User: The target is a type II toxin-antitoxin system RelE/ParE family toxin from Thalassolituus.

Target sequence: MRTLRFTNQAESDLTDIYEYGVRQFGVRAAESYMQMLGDKFAQMTELPELLPVFKGIESDYRKAVVQKHVICFRSGPDEVVVVRVIGRQTTEQL

Starting nanobody, numbered sequentially: QVQLQESGGGLVQAGGSLRLSCAASGRTVSTYSMGWFRQAPGKEREFVATVTAPNNILVYADFVKGRFTLSRDNAKNMVYLQMNSLKPEDTAVYYCGAVGPGGFPIFVGLYDYWGQGTQVTVSS

The predicted pose of the binder on its target:
Amino acid sequence: MRTLRFTNQAESDLTDIYEYGVRQFGVRAAESYMQMLGDKFAQMTELPELLPVFKGIESDYRKAVVQKHVICFRSGPDEVVVVRVIGRQTTEQL
Amino acid sequence: QVQLQESGGGLVQAGGSLRLSCAASGRTVSTYSMGWFRQAPGKEREFVATVTAPNNILVYADFVKGRFTLSRDNAKNMVYLQMNSLKPEDTAVYYCGAVGPGGFPIFVGLYDYWGQGTQVTVSS
């Protein structure tokens, strides 16, 4: 089983998403959305190869889409590293 | 209700190791994600490592960089944090926490239960 690791930037991205969700839609909706992200993180640790590879500046990475966001991550044999969680319209800036 | 009790903290020299333990009691403790957060003086409590439930995914903060290993023993209702290659910046009070299915394992503010903390001090 791969371990899951979050960069400092990814933790900040997730905090921003949660706080925005609470302000706009309320706590229950924000928690439900975070659960969707959590479910995708679990899928990424199990079968990352089902998700497409993209060229990055320093290394290749993969993307997973959840509703309004894209999870940018790298995978190896022993771990998945979540690098960013960003809005779908901003994914080209990686 | 879930009750959490940490142990294993202490004073250690840089490069040394410590093993923190968290004993959990209460109904359905196996349905909770459980993990470790730490708080240094003057700083906010920060995420260290969590094992998710029910899927048992090990989740680590970036600063861990393979130095810490989290494990869970469901038969004993224990969670362990093996800390190796300790640095002075690891000095903090380490808290065991538990969060139910509606929480998110890296967010300190969403955890439902906390232990009292155990002090880890790493001297140079």

Reply: All structures and binding outcomes here are computational estimates, and none has been measured.

User: With A53F, does the binder become less sticky toward the target?

Reply: Yes, it is predicted to be less sticky. Neither Ala53 nor Phe53, in CDR2, makes steady contact, so the effect may be indirect. The binder's Asn55 gains target Ala42, but its Phe104 loses target Leu14 and its Ile106 loses target Phe6.

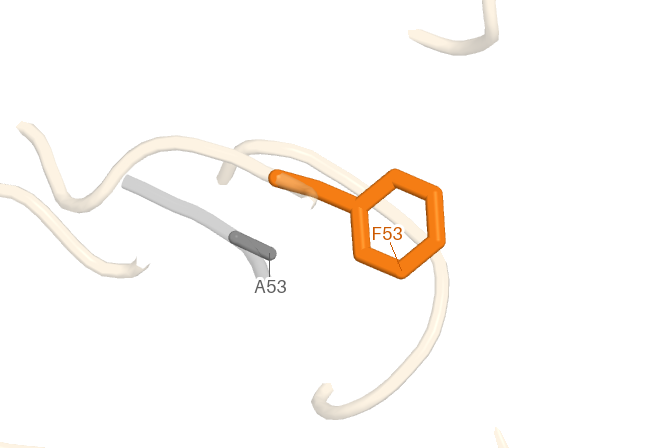
A53F, with no target residue near enough to draw; close-ups show old side chains in gray, new ones in orange and target residues in blue. The close-ups each come from a single predicted structure, whose polar contacts are dashed; the text counts only contacts that most of the models share.

User: How would you describe the impact of P101K/F104Y?

Reply: Strongly negative, most likely. In the template, the best design so far, CDR3's Pro101 grazes target Gln35, while Phe104 rests against target Leu14, Met34 and Phe41. A hydroxyl may suit that greasy patch poorly, but the variant cannot be placed reliably, so the cause is unclear.

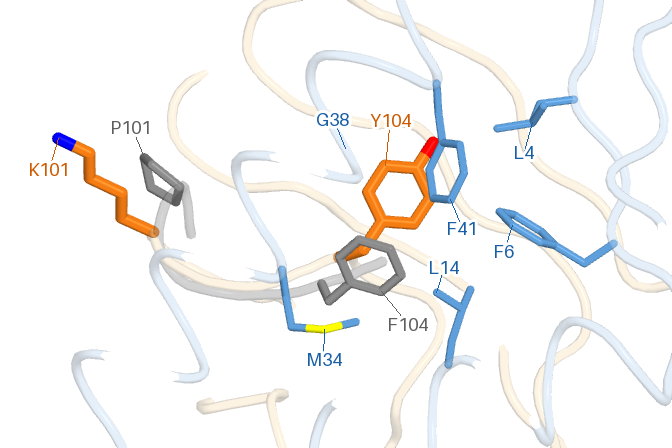
P101K/F104Y with target Leu4, Phe6, Leu14, Met34, Gly38 and Phe41.

User: Would G103L/I106L leave binding unaffected?

Reply: No, predicted binding drops sharply. In CDR3, Leu103 gains a backbone hydrogen bond to target Gln35, and Phe104 reaches target Phe6. Leu106 keeps Ile106's contact with target Phe6 but loses Glu11. The altered branching or the loss of a flexible glycine could be responsible.

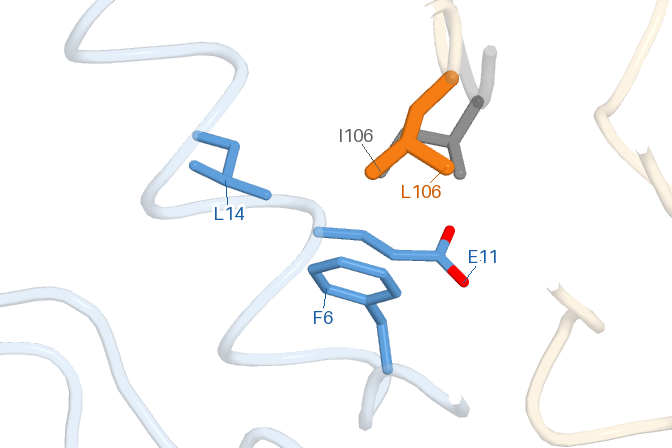
I106L with target Phe6, Glu11 and Leu14.

User: Sort F107L/G109E into a bin: stronger binder, weaker binder or no change.

Reply: Weaker binder, by prediction. CDR3's Phe107 spans target Leu14, Thr15, Tyr18 and Met34, whereas Leu107 keeps only Tyr18. Gly109 had no steady contact, and Glu109 brings a negative charge near target Glu19. Either lost packing or repulsion could explain it.

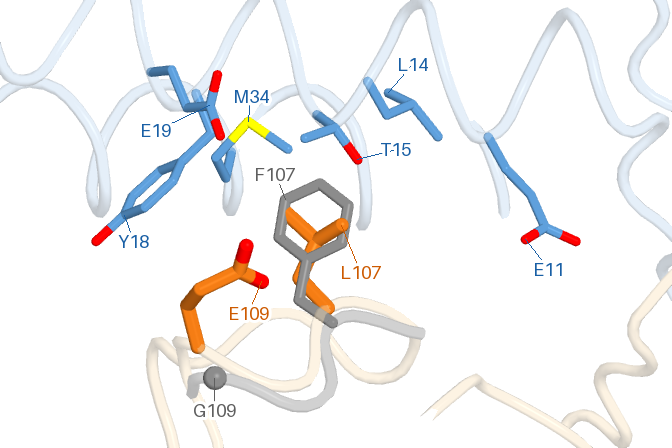
F107L/G109E with target Glu11, Leu14, Thr15, Tyr18, Glu19 and Met34.

User: Which direction does affinity move with V59L/G103N?

Reply: Steeply downward, in the prediction. CDR2's Val59 lies against Leu4 and Phe6 on a target strand, while the binder's Gly103 has no steady partner. The variant's position is too uncertain to show what either replacement does.

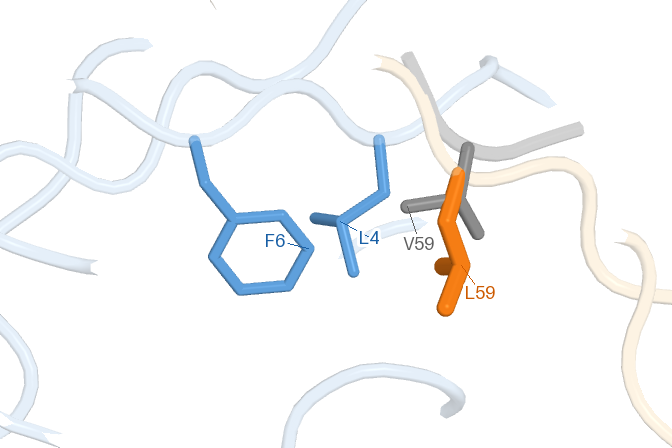
V59L with target Leu4 and Phe6.

User: Does N55R/L58V/G103N make the binder less sticky?

Reply: Yes, much less sticky, as modelled. In the template's CDR2, Asn55 brushes target Met1 and Ala42, while Leu58 leans on target Thr3 and pairs backbones with Leu4. Valine might disturb that arrangement, but no dependable complex emerges, and the mutations cannot be separated.

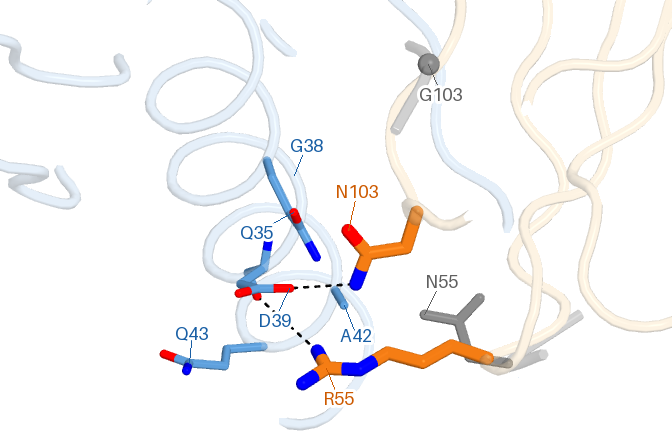
N55R and G103N with target Gln35, Gly38, Asp39, Ala42 and Gln43.

User: What is the impact of N55K/F104Y/F107Y?

Reply: Negative, most likely. Lys55 sits more firmly on target Ala42. Tyr104 keeps the phenylalanine's partners and adds target Phe6 and Gly38. Tyr107 retains target Thr15 and Tyr18 and hydrogen-bonds to Glu19, but loses Leu14 and Met34. The new contacts may not repay the cost of bringing polar groups onto a hydrophobic surface.

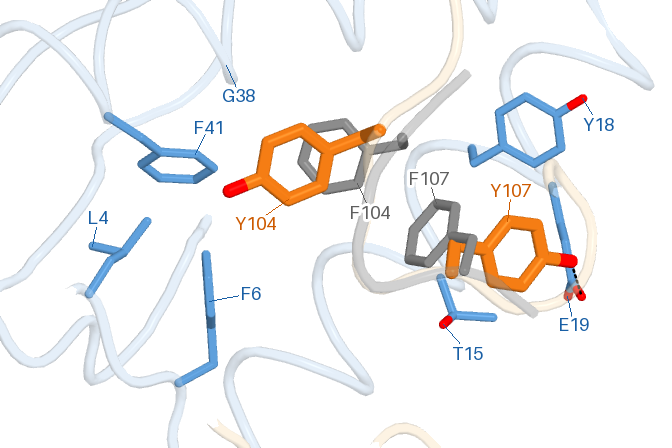
F104Y and F107Y with target Leu4, Phe6, Thr15, Tyr18, Glu19, Gly38 and Phe41.

User: Is it true that G103N alone leaves binding unaffected?

Reply: No, binding is expected to drop. Neither residue makes steady contact, so the loop may need glycine's backbone freedom next to Phe104. This mutation may also have contributed to the earlier losses that included it.

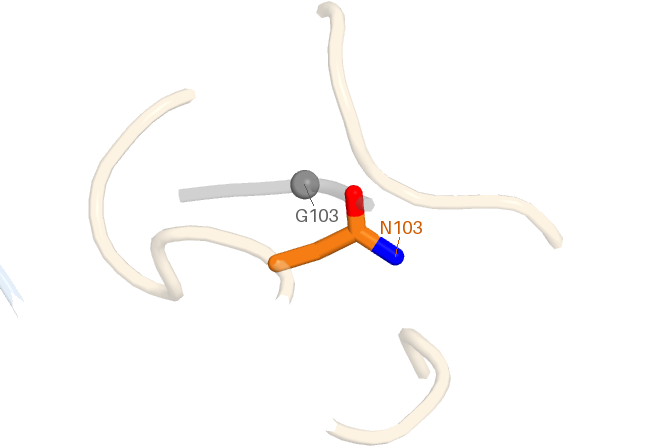
G103N, with no target residue near enough to draw.

User: Which bin does T31K/F107L belong in?

Reply: Stronger binder, as computed, and it becomes the template. CDR1's position 31 makes no steady contact before or after. Leu107 keeps only target Leu14 of the phenylalanine's partners, and the binder's Ile106 now reaches Leu14 too. These contacts do not clearly explain the gain, but 107 evidently need not be aromatic, which casts suspicion on G109E in the earlier pairing.

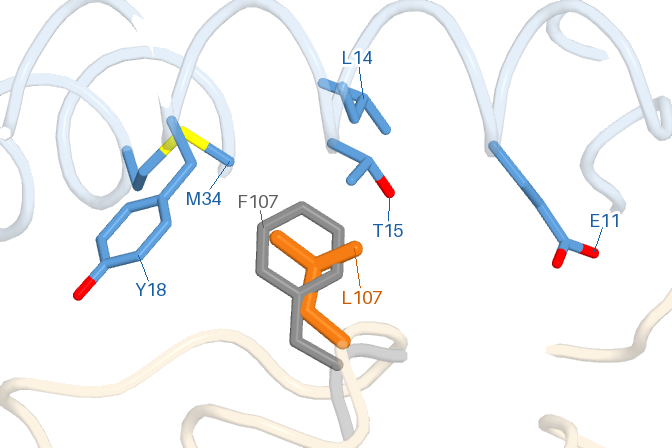
F107L with target Glu11, Leu14, Thr15, Tyr18 and Met34.

User: Which way does affinity move with N55R?

Reply: Downward, according to the prediction. Asn55 only skims target Ala42, while Arg55 settles against it. The closer contact does not explain the loss, though alanine's methyl group offers a charged side chain nothing to pair with.

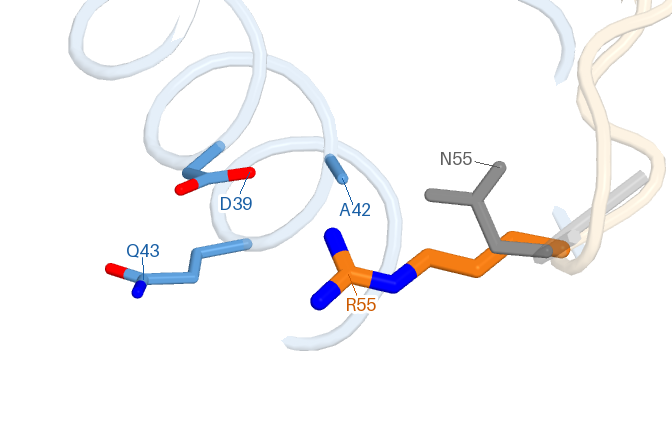
N55R with target Asp39, Ala42 and Gln43.

User: Is the binder less sticky with F104S/L107M?

Reply: Yes, it is predicted to be far less sticky. The template's Phe104 covers target Leu14, Met34, Gly38 and Phe41, and its Leu107 meets Leu14. Small, polar serine probably cannot fill the ring's place, although the variant has no trustworthy bound structure and methionine may share the blame.

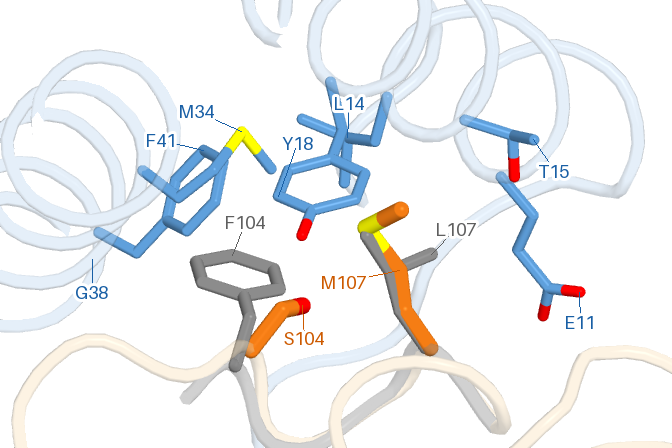
F104S/L107M with target Glu11, Leu14, Thr15, Tyr18, Met34, Gly38 and Phe41.

User: How would you describe the impact of N55M/L58Q?

Reply: Very negative, most likely. Asn55 has only a light touch on target Ala42, whereas Leu58 packs against target Thr3 and bonds to Leu4's backbone. Glutamine could keep that bond in principle, but may replace the nonpolar packing poorly. The variant's placement is too doubtful to tell.

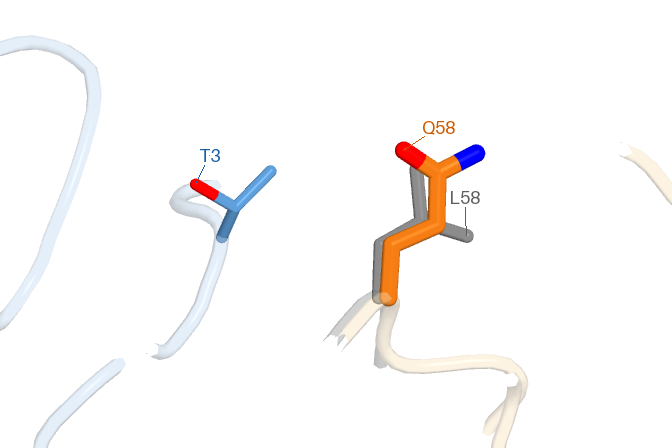
L58Q with target Thr3.

User: Would I57L/P101D/F104I leave binding unchanged?

Reply: No, modelled binding falls a long way. In CDR2, Leu57 trades Ile57's contact with target Ala42 for Leu4 and Thr45. Asp101, like proline, only grazes target Gln35. Ile104 keeps just target Met34, suggesting that this patch needs a broad ring, though the trial does not isolate that mutation.

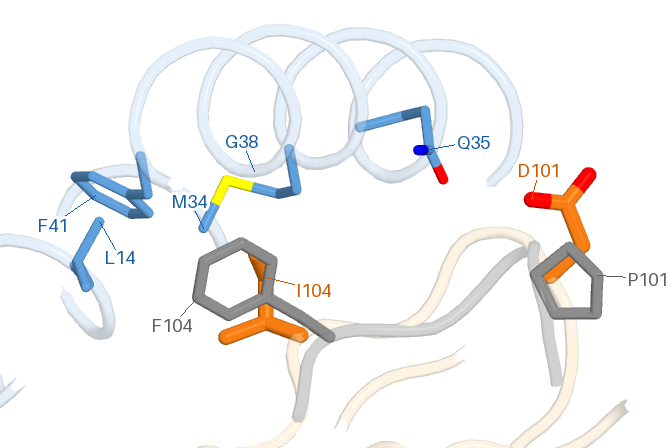
P101D and F104I with target Leu14, Met34, Gln35, Gly38 and Phe41.

User: Stronger, weaker or no change for V59A/L107I/L110S?

Reply: A stronger predicted binder, and the new template. Ala59 still touches target Leu4 and Phe6. Ile107 extends beyond target Leu14 to Thr15 and Tyr18, while CDR3's Ser110 gives up most of leucine's contact with Tyr18. The binder's Phe47 also gains target Glu11, and its Ile57 gains target Leu4. Isoleucine may fit this helix better, but no single mutation can take the credit.

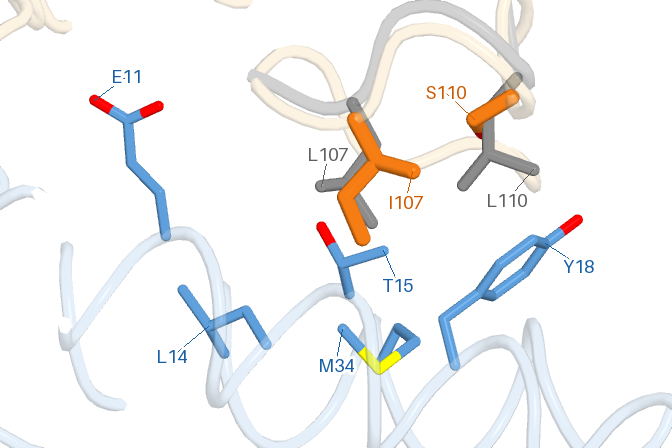
L107I and L110S with target Glu11, Leu14, Thr15, Tyr18 and Met34.

User: Where does affinity go with L58F/A59V/I107V?

Reply: Far downward, as computed. Phe58 keeps the backbone bond to target Leu4 but loses Thr3. Val59 has the same partners as alanine, and the shorter Val107 loses target Thr15. The binder's Ser110 moves onto target Tyr18, while its Phe47 leaves target Glu11. Poorer packing at 58 or 107 is a plausible cause.

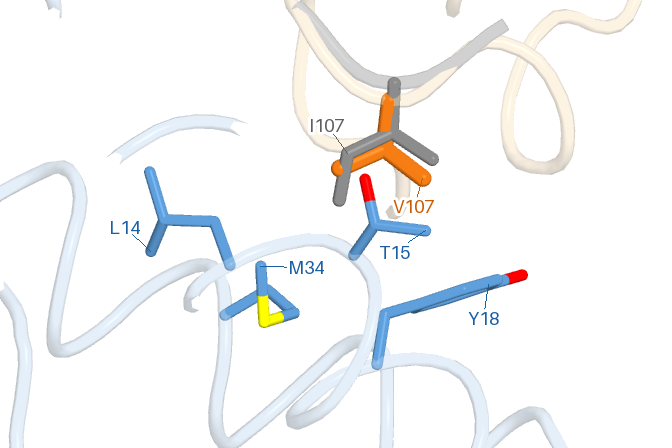
I107V with target Leu14, Thr15, Tyr18 and Met34.

User: Does A59W make the binder less sticky?

Reply: No, it is predicted to be stickier and becomes the template. Trp59 keeps target Leu4 and Phe6 and reaches Phe41, so its large ring probably fills hydrophobic space between the target's strand and helix. The gain comes even though the binder's Phe47, Ile57 and Ile106 lose target Glu11, Leu4 and Leu14, respectively.

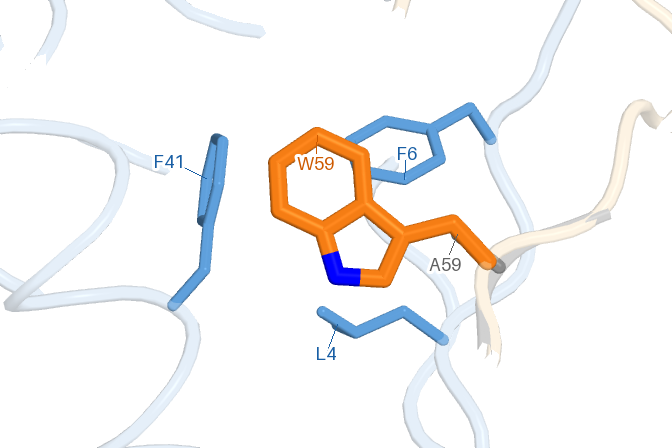
A59W with target Leu4, Phe6 and Phe41.

User: What impact does I57L/L58N/W59T have?

Reply: Strongly negative, most likely. Leu57 again swaps target Ala42 for Leu4 and Thr45. Asn58 keeps the backbone bond but loses target Thr3, and Thr59 holds target Leu4 and Phe6 without reaching Phe41. The binder's Phe47 regains target Glu11, but its Phe104 loses target Leu14. Smaller, more polar side chains at 58 and 59 probably cover this surface less well.

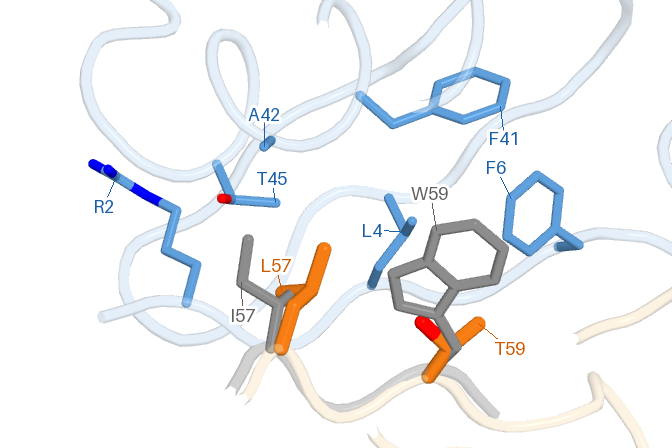
I57L and W59T with target Arg2, Leu4, Phe6, Phe41, Ala42 and Thr45.

User: Which design is best overall?

Reply: The one carrying T31K/V59W/F107I/L110S relative to the start. It is predicted to bind far better than the starting nanobody, with a confidently modelled interface.

Its sequence is: QVQLQESGGGLVQAGGSLRLSCAASGRTVSKYSMGWFRQAPGKEREFVATVTAPNNILWYADFVKGRFTLSRDNAKNMVYLQMNSLKPEDTAVYYCGAVGPGGFPIIVGSYDYWGQGTQVTVSS

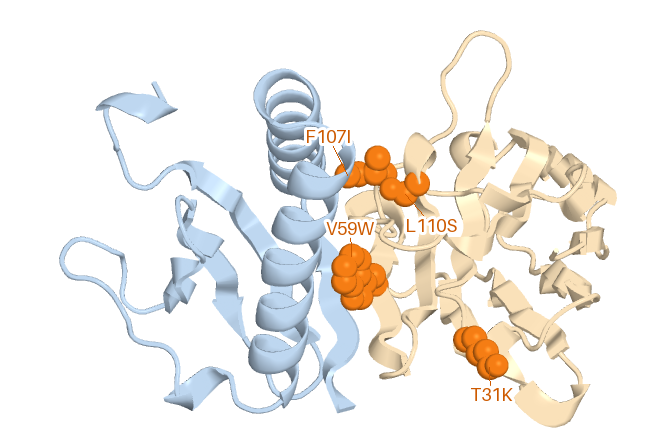
The final complex, with the target pale blue, the binder pale orange and side chains that differ from the start as orange spheres.

User: What does this target want from a binder?

Reply: The predictions favor backbone pairing along its exposed strand, with hydrophobic side chains covering the adjoining helices. The binder's Leu58 and Tyr60 flank target Thr3 and, between them, hydrogen-bond to the backbone of Leu4 and Phe6. Its Asp62 adds a salt bridge to target Arg5 and a backbone bond to Phe6. Positions 60 and 62 were never varied, so their importance is inferred from contacts.

The favored binder side chains are tryptophan at 59, reaching target Leu4, Phe6 and Phe41, and phenylalanine at 104, against target Leu14, Met34, Gly38 and Phe41. Around them sit isoleucines: 57 on target Ala42, 106 on Phe6 and Glu11, and 107 on Tyr18. Glycine is preferred at 103, while 110 can be small and polar.

The predictions argue against phenylalanine at 53, arginine at 55 and asparagine at 103, each unfavorable alone. Replacing Leu58 or Phe104, or putting an acid near target Glu19, also looks risky, though that evidence comes only from combined mutations.